Student: The target is a Streptomyces protein of peptidase inhibitor family I36, possibly a single domain of it. Its site is made of strands and loops and carries several aromatic side chains. The binder is a 93-residue minibinder that meets it with two helices.

Target sequence: MQMRRTAGLMATSATLALFATLGSTTGASAAIYPSADGCVPGDVCLYLNATSSPSFSRSVNWSGTYWSEKIVNNGTAQAGYDHIRFTAEKYSPLAGGVVKYKGCLHYATSDGSGGQYKVDLPSTNSYGFSVKSLTWGPECGSGEKPLQYA

Starting binder: QDSQFEEELRAFMETMKAMAPTLKGLQAQLKQQEQQERQSQQQSQSQQSGRQRRRNRKTIKQIQRDIRVLQRKMRKDREDFLQALLKNLQRQQ

Predicted starting complex, target first:
């Protein structure tokens, strides 16, 4: 898999969105991912406001700087390429500087199996998280938490 | 007490560094989407073109909402810092 998230994954995401639209007649709640918080199937999503729709999404690896209050992994199940590892930063007055974070998230499933697929990145008036990278990869290891110090 | 103000200044600067690239990216997305809308308006009057233009306007509105959310957070951060500055100046008197 050359880029991990190919154009075929984009087509898969469009197909899932179509099924969600069509599912309004029968079993609609059973046909959609439960609690993906508006994150389109196939994507990992970032949120300017944790209670709103996502404002940024990717189906491939990404690095940059994006202020975010939540991350949701709604990636497609694909062994070796369906967990998201992220890096982030937040200023901490207690630490007297910027603290680096990382985490690993399972993809969302309809029954909630497999692991935590979302993480809150709580902000205060003056302090928030900036996500710096999103990398698709294999299952989260036993020492990899949804949010931890880097 | 000067160390408390320096901490507030650093927190302000680091928070702005975290949010500014996000705002710049959203503004670039908005510009690109608005250019797409102008190009769509110059083309055909078909129903297909009409549906595409409606989708483009919905996307533009969403990006504008996201920009407003981020700008509100940045204003709040600036206001918090200005209050810290005023408090520090009053303490120095």
């Amino acid at each position: 898999m050359q880029m991990r998230r190919t154009a075929g994954l984009m087509a898969t995401s469009a197909t899932l969105a179509l099924f969600a639209t069509l599912g309004s007649t029968t079993g609609a709640s059973a046909a959609i991912y439960p609690s993906a918080d508006g994150c389109v199937p196939g994507d990992v999503c970032l949120y300017l406001n944790a209670t709103s729709s996502p404002s940024f999404s990717r189906s491939v690896n990404w690095s940059g700087t994006y202020w975010s209050e939540k991350i949701v992994n709604n990636g497609t199940a694909q062994a070796g390429y369906d967990h998201i590892r992220f890096t982030a930063e937040k200023y901490s007055p207690l630490a007297g500087g910027v603290v680096k974070y990382k985490g690993c998230l399972h993809y969302a499933t309809s029954d909630g199996s497999g692991g935590q697929y979302k993480v809150d990145l709580p902000s205060t008036n003056s302090y928030g998280f900036s996500v710096k990278s999103l990398t698709w990869g294999p299952e989260c290891g036993s020492g990899e938490k949804p949010l931890q110090y880097a | 007490q000067d160390s408390q103000f320096e901490e507030e200044l650093r927190a302000f600067m680091e928070t702005m560094k975290a949010m500014a690239p996000t705002l710049k990216g959203l503004q670039a997305q908005l510009k690109q989407q608005e250019q797409q809308e102008r190009q769509s308006q110059q083309q055909s009057q078909s129903q297909q073109s009409g549906r595409q233009r409606r989708r483009n306007r919905k996307t533009i509105k969403q990006i504008q909402r996201d920009i407003r959310v981020l700008q509100r957070k940045m204003r709040k951060d600036r206001e918090d810092f200005l209050q810290a500055l005023l408090k520090n100046l009053q303490r120095q008197q």

Tutor: All the structures and binding outcomes here are computed predictions, with no affinity measurements behind them.

Student: Trial 1 is E7K/M19E, in helix 1. Binder Glu7 lies against target Tyr91 and Pro93, and Met19 against target Trp67. Is the prediction a gain, a loss or no change?

Tutor: A loss, so the starting design remains the current lead. The variant has no reliable pose. A carboxylate may be a poor replacement for methionine against tryptophan, but either substitution could be responsible.

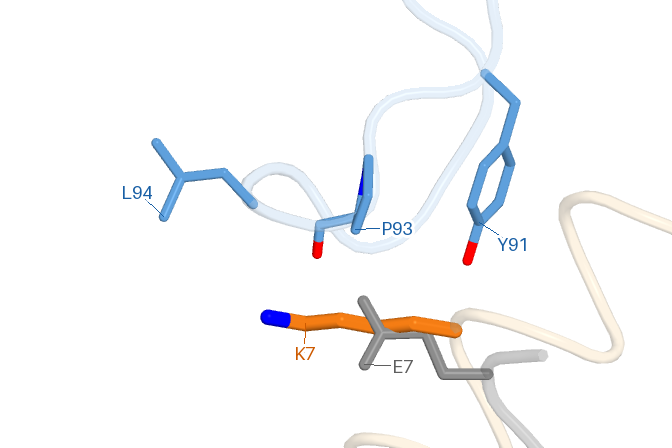
E7K laid onto the earlier pose, with the old side chain gray, the new one orange, and target Tyr91, Pro93 and Leu94 blue. Dashes in these pictures mark polar contacts in a single prediction; some don't hold up in repeat predictions, and the text doesn't count them.

Student: Binder Ala11 touches target Tyr91 and Tyr127. Does A11M lose or gain predicted affinity?

Tutor: Neither, so it is not kept. Methionine meets the same two rings, and its extra length finds no new partner.

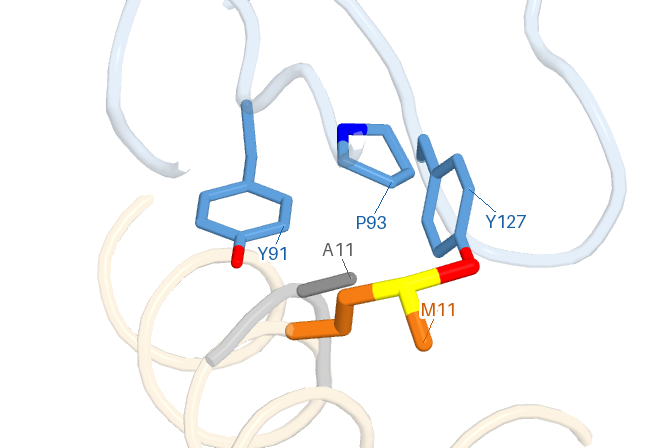
A11M beside target Tyr91, Pro93 and Tyr127.

Student: In helix 2, Asp66 rests on target Leu48 and Ser55. Does D66N strengthen or weaken the modelled complex?

Tutor: It strengthens it and becomes the current lead. Asn66 keeps both contacts and hydrogen-bonds to the Ser55 backbone, plausibly because an amide can donate a hydrogen bond where a carboxylate cannot. Binder Val69 also reaches target Leu48, while binder Lys73 leaves target Trp67 and bonds to Asn49.

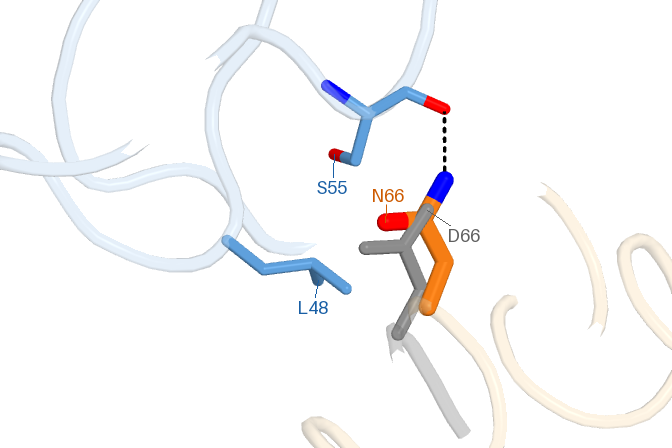
D66N beside target Leu48 and Ser55.

Student: Further along helix 2, Asp77 only grazes target Asn125 and Ser126. Predicted gain, loss or no change from D77L?

Tutor: A gain, and it is carried forward. Leu77 settles against Ser126, and binder Asp80 hydrogen-bonds to that serine, although binder Thr15 loses its bond there and Val69 slips off target Leu48. Leucine probably costs less to bury than an unpaired charge.

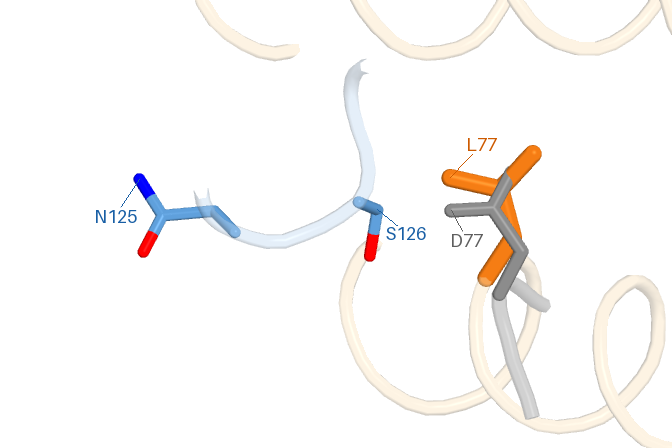
D77L beside target Asn125 and Ser126.

Student: Gln83, also in helix 2, has no lasting contact with the target. Is Q83K expected to lose or gain affinity?

Tutor: Neither, and the current lead stands. Lysine finds no steady partner either. Contacts from binder Glu7 to target Pro93 and from binder Lys73 to the target Leu48 backbone drop out at no evident cost.

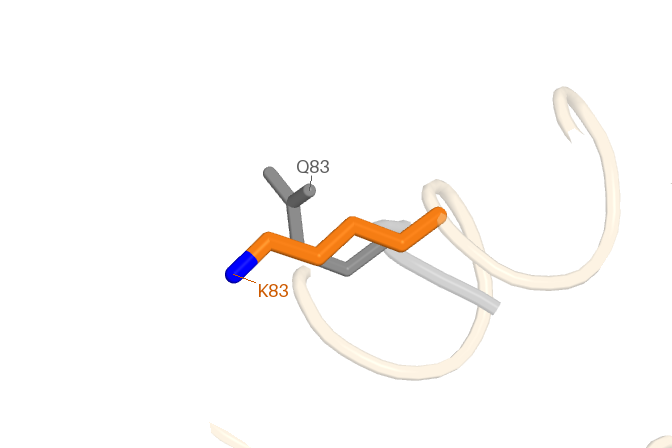
Q83K, with no target residue near enough to draw.

Student: In helix 1, Glu7 touches target Pro93, and Glu14 lies on target Tyr91 and Val98. Does E7I/E14R strengthen or weaken the predicted complex?

Tutor: It does neither, so both glutamates stay. In a shifted pose, Ile7 still meets Pro93, Arg14 keeps only Tyr91, and binder Thr15 picks up target Tyr127. The substitutions could each be neutral, or they could cancel.

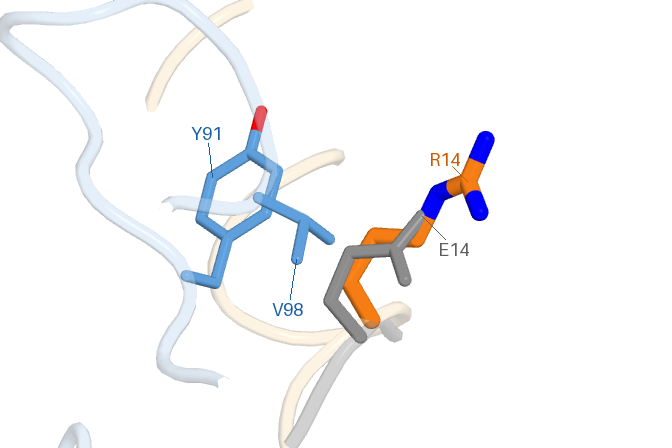
E14R beside target Tyr91 and Val98.

Student: Thr22 in helix 1 sits against target Tyr66 and hydrogen-bonds to the backbone of target Trp67. What is predicted for T22S: gain, loss or no change?

Tutor: A large loss, with no dependable pose, so threonine stays. Serine keeps the hydroxyl but lacks the methyl group. That methyl likely both fills space against the target and holds the hydroxyl in line for its bond.

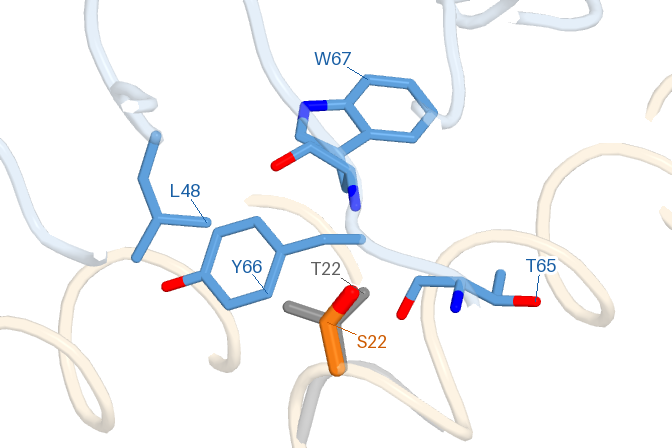
T22S laid onto the earlier pose, near target Leu48, Thr65, Tyr66 and Trp67.

Student: E14L changes just the binder glutamate lying on target Tyr91 and Val98. Does computed affinity fall or rise against the current lead?

Tutor: It falls, and the substitution is dropped. Leucine touches the same pair, but the pose moves and binder Glu7 loses target Pro93. The contacts don't fully explain it. Since arginine is tolerated alongside E7I, this position may prefer a long, flexible chain with a polar tip.

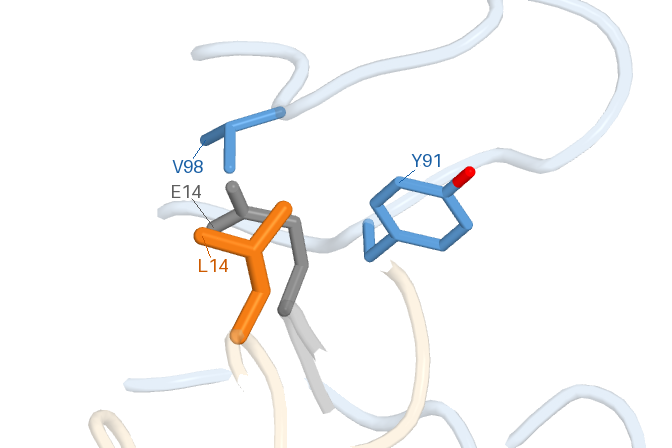
E14L beside target Tyr91 and Val98.

Student: Binder Val69, in helix 2, hardly reaches target Leu48 and Asn49. Does V69Y make the modelled complex stronger or weaker?

Tutor: Stronger, and it joins the current lead. The tyrosine lies against target Leu48, Asn49 and Glu69, and hydrogen-bonds to that glutamate. The pose shifts, costing binder Asn66 its packing with target Ser55 and binder Lys73 its bond to the Leu48 backbone. The ring seems to fill a gap that valine cannot span.

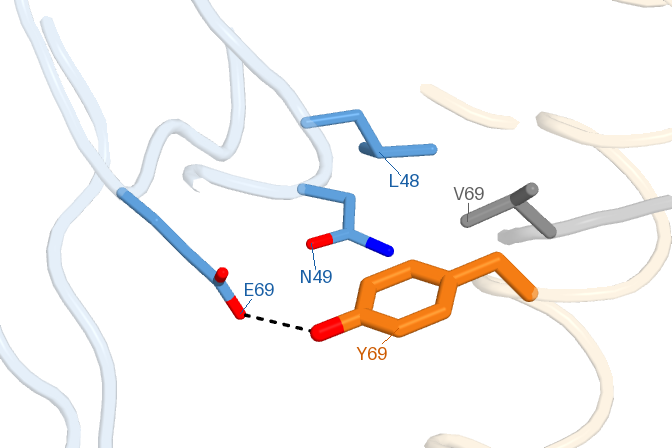
V69Y beside target Leu48, Asn49 and Glu69.

Student: Binder Leu26 brushes target Leu48 and Tyr66, and Leu77 now only skims target Ser126. Predicted gain, loss or no change from L26R/L77V?

Tutor: A large loss, so both leucines stay. Arg26 bonds to the backbone of target Ser55 and Val77 meets target Tyr127, but the pose moves, parting binder Arg10 from target Tyr91 and binder Ala11 from Tyr127. A bulky charge may fit poorly beside Leu48 and Tyr66, though the shorter valine could also contribute.

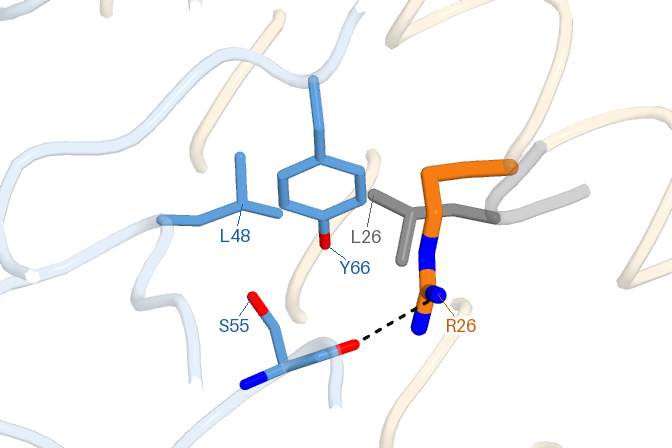
L26R beside target Leu48, Ser55 and Tyr66.

Student: L26I replaces that same lightly touching leucine in helix 1. Does it lose or gain predicted affinity?

Tutor: Neither, so Leu26 remains. Isoleucine sits more firmly on target Leu48 and Tyr66, but one aliphatic side chain apparently serves as well as the other.

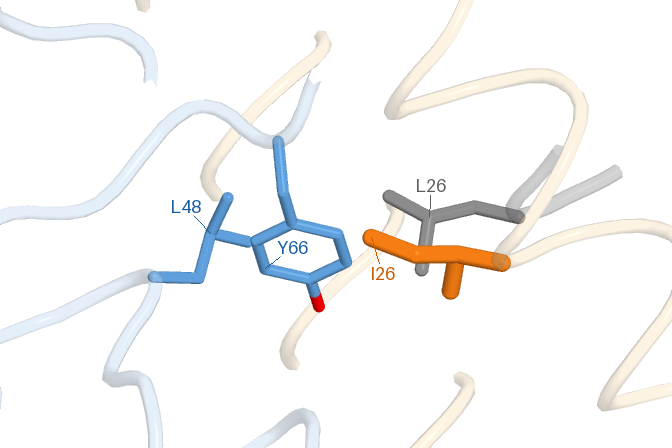
L26I beside target Leu48 and Tyr66.

Student: In helix 1, Thr15 rests on target Trp67, while Gln36 has no regular partner on the target. Does T15A/Q36A strengthen or weaken the computed complex?

Tutor: It strengthens it, and both are kept. Ala15 nestles among target Trp67, Tyr91 and Tyr127, while Ala36 stays out of contact. As the pose adjusts, binder Glu7 touches and bonds to target Gly96, binder Glu8 reaches Pro93, and binder Arg10 leaves Tyr91. A smaller residue at 15 may let the helix sit closer to the rings, but neither substitution is tried alone.

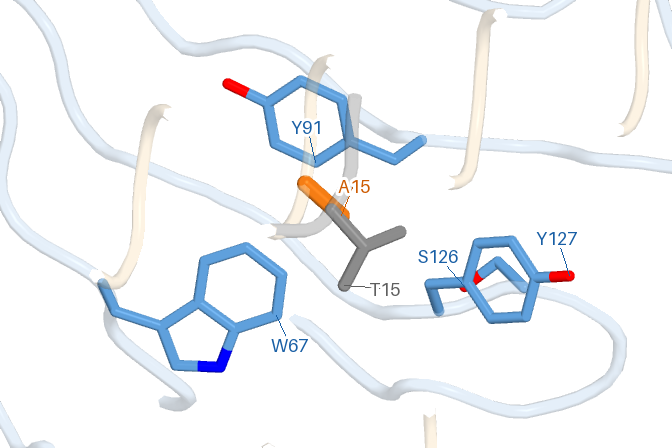
T15A beside target Trp67, Tyr91, Ser126 and Tyr127.

Student: So binder Glu7 now bonds to the target Gly96 backbone, while Pro21, in the same helix, makes no persistent contact. Is a gain, a loss or no change expected from E7N/P21I?

Tutor: A gain, and the pair is carried forward. Asn7 lies against target Pro93 and Gly96, and Ile21 reaches target Thr65. Binder Glu8 bonds to target Tyr127, while binder Arg10 and Leu77 meet Gly97 and Ser126 respectively. Replacing proline may steady the helix as well as add packing, though the two effects cannot be separated from that of Asn7.

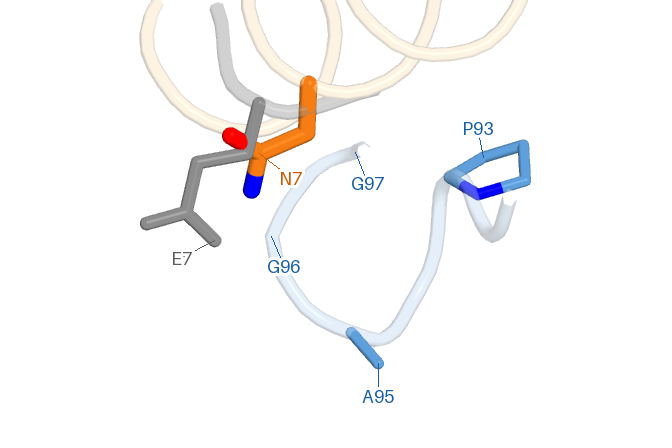
E7N beside target Pro93, Ala95, Gly96 and Gly97.

Student: In helix 2, Gln62 grazes target Ser53, and Leu70 sits against target Leu48 and Trp67. Does Q62Y/L70W lose or gain modelled affinity?

Tutor: It loses a great deal and is discarded. No trustworthy pose emerges. Tryptophan may overfill the space that leucine occupies, but Tyr62 cannot be ruled out.

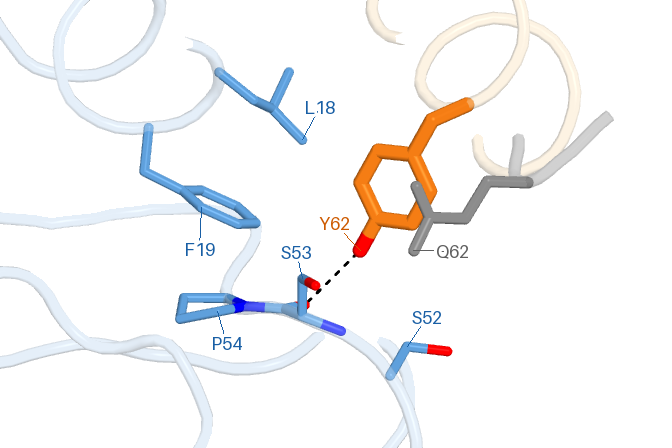
Q62Y near target Ser52, Ser53 and Pro54.

Student: Binder Glu14 touches target Tyr91 and Val98, and Ala18, a helical turn away, touches target Trp67 and Tyr91. Does E14W/A18L strengthen or weaken the predicted complex?

Tutor: It weakens it greatly, so the current lead holds. Trp14 spreads over target Glu89, Lys90, Tyr91, Val98, Gly128 and Ser130, and Leu18 meets Trp67 and Ser130. Yet binder Asn7 loses target Gly96, and binder Glu8 loses Pro93 and Tyr127. The added bulk seems to lever the start of helix 1 away.

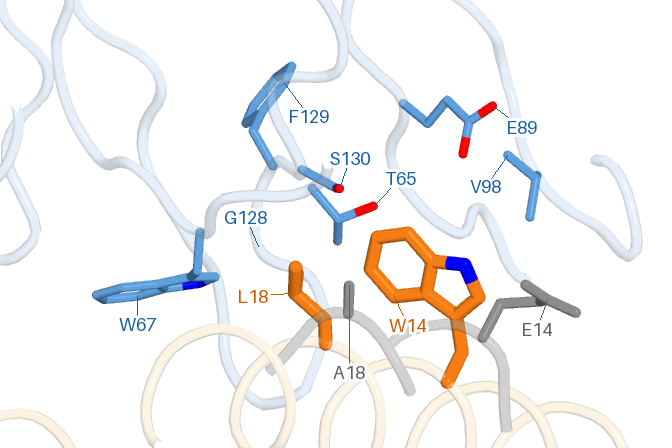
E14W/A18L among target Trp67, Glu89, Val98 and Ser130.

Student: F12L/A18Y replaces that same alanine along with binder Phe12, which just brushes target Tyr127. Predicted gain, loss or no change?

Tutor: A large loss, and neither is kept. Leu12 meets Tyr127, and Tyr18 touches target Ser130 and bonds to Glu89. Binder Glu8 again loses both partners, and Arg10 loses its bond to target Gly96. Both variants that enlarge Ala18 fare badly, which suggests tight space there, although each carries another substitution.

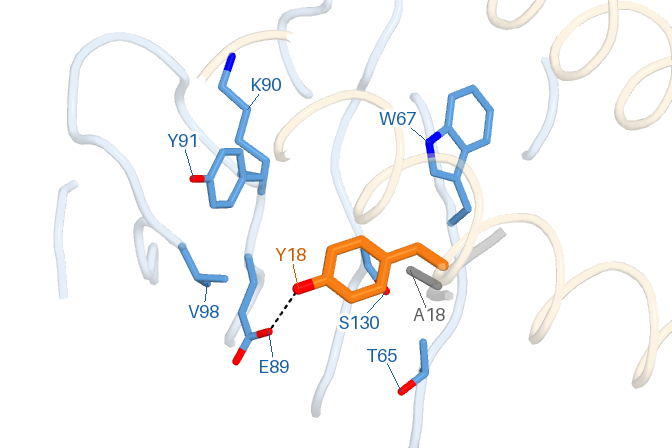
A18Y among target Trp67, Glu89, Tyr91 and Ser130.

Student: Further along helix 1, Gln29 skims target Thr12 and Ser55, and Gln33 has no stable contact. Does Q29K/Q33N lose or gain predicted affinity?

Tutor: Neither, so both glutamines stay. Lys29 only grazes Ser55, and Asn33 finds no partner. These positions are probably too peripheral to matter much.

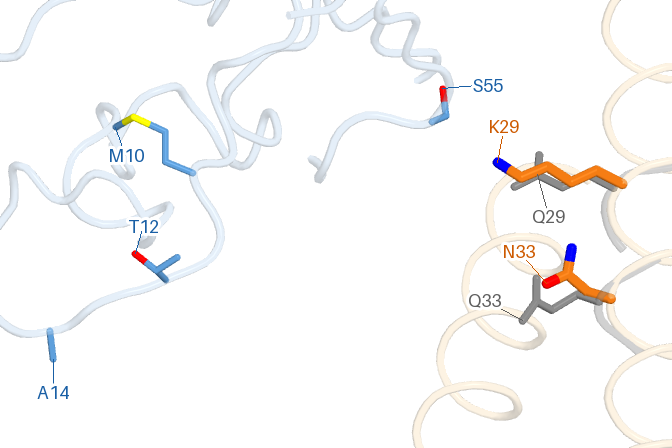
Q29K/Q33N near target Met10, Thr12, Ala14 and Ser55.

Student: Which design is best overall?

Tutor: The one from trial 13, carrying E7N/T15A/P21I/Q36A/D66N/V69Y/D77L. It is predicted to bind far better than the start, and its interface is modelled with confidence.

Final binder: QDSQFENELRAFMEAMKAMAITLKGLQAQLKQQEQAERQSQQQSQSQQSGRQRRRNRKTIKQIQRNIRYLQRKMRKLREDFLQALLKNLQRQQ

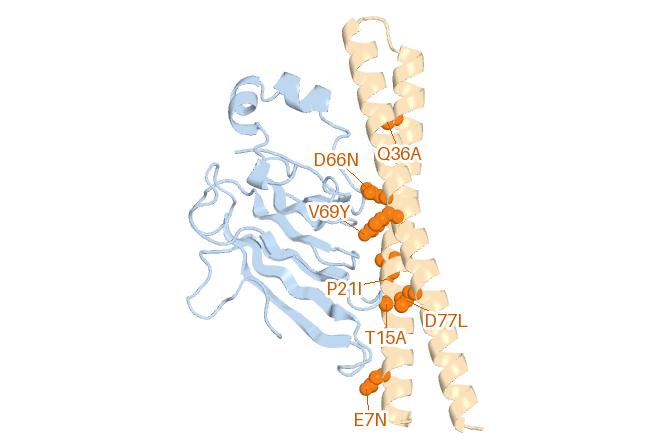
The final complex, with the target pale blue, the binder pale orange, and side chains that differ from the start as orange spheres.

Student: What does this target want from a binder?

Tutor: The predictions favor a first helix lying close against target Trp67, Tyr91 and Tyr127, with small residues at binder positions 15 and 18. Position 11 accepts alanine or methionine. Binder Met19 covers Trp67, and position 22 appears to need threonine's methyl beside its backbone-bonding hydroxyl. A long polar side chain suits position 14, and hydrophobic Ile21 reaches target Thr65. Binder Asn7, Glu8 and Arg10 hold the target loop from Pro93 to Gly97.

On helix 2, they favor a neutral amide at 66, a tyrosine at 69 that both packs and bonds, and leucines at 70 and 77. Binder Lys73 forms a salt bridge with target Glu69, and binder Asp80 bonds to target Ser126.

They argue against serine at binder position 22 and leucine at 14. Less certainly, since the evidence comes from paired substitutions, they disfavor bulk at 18 or 70 and charge at 19 or 26. Larger side chains look useful where they fill a gap, and costly where their new contacts displace helix 1.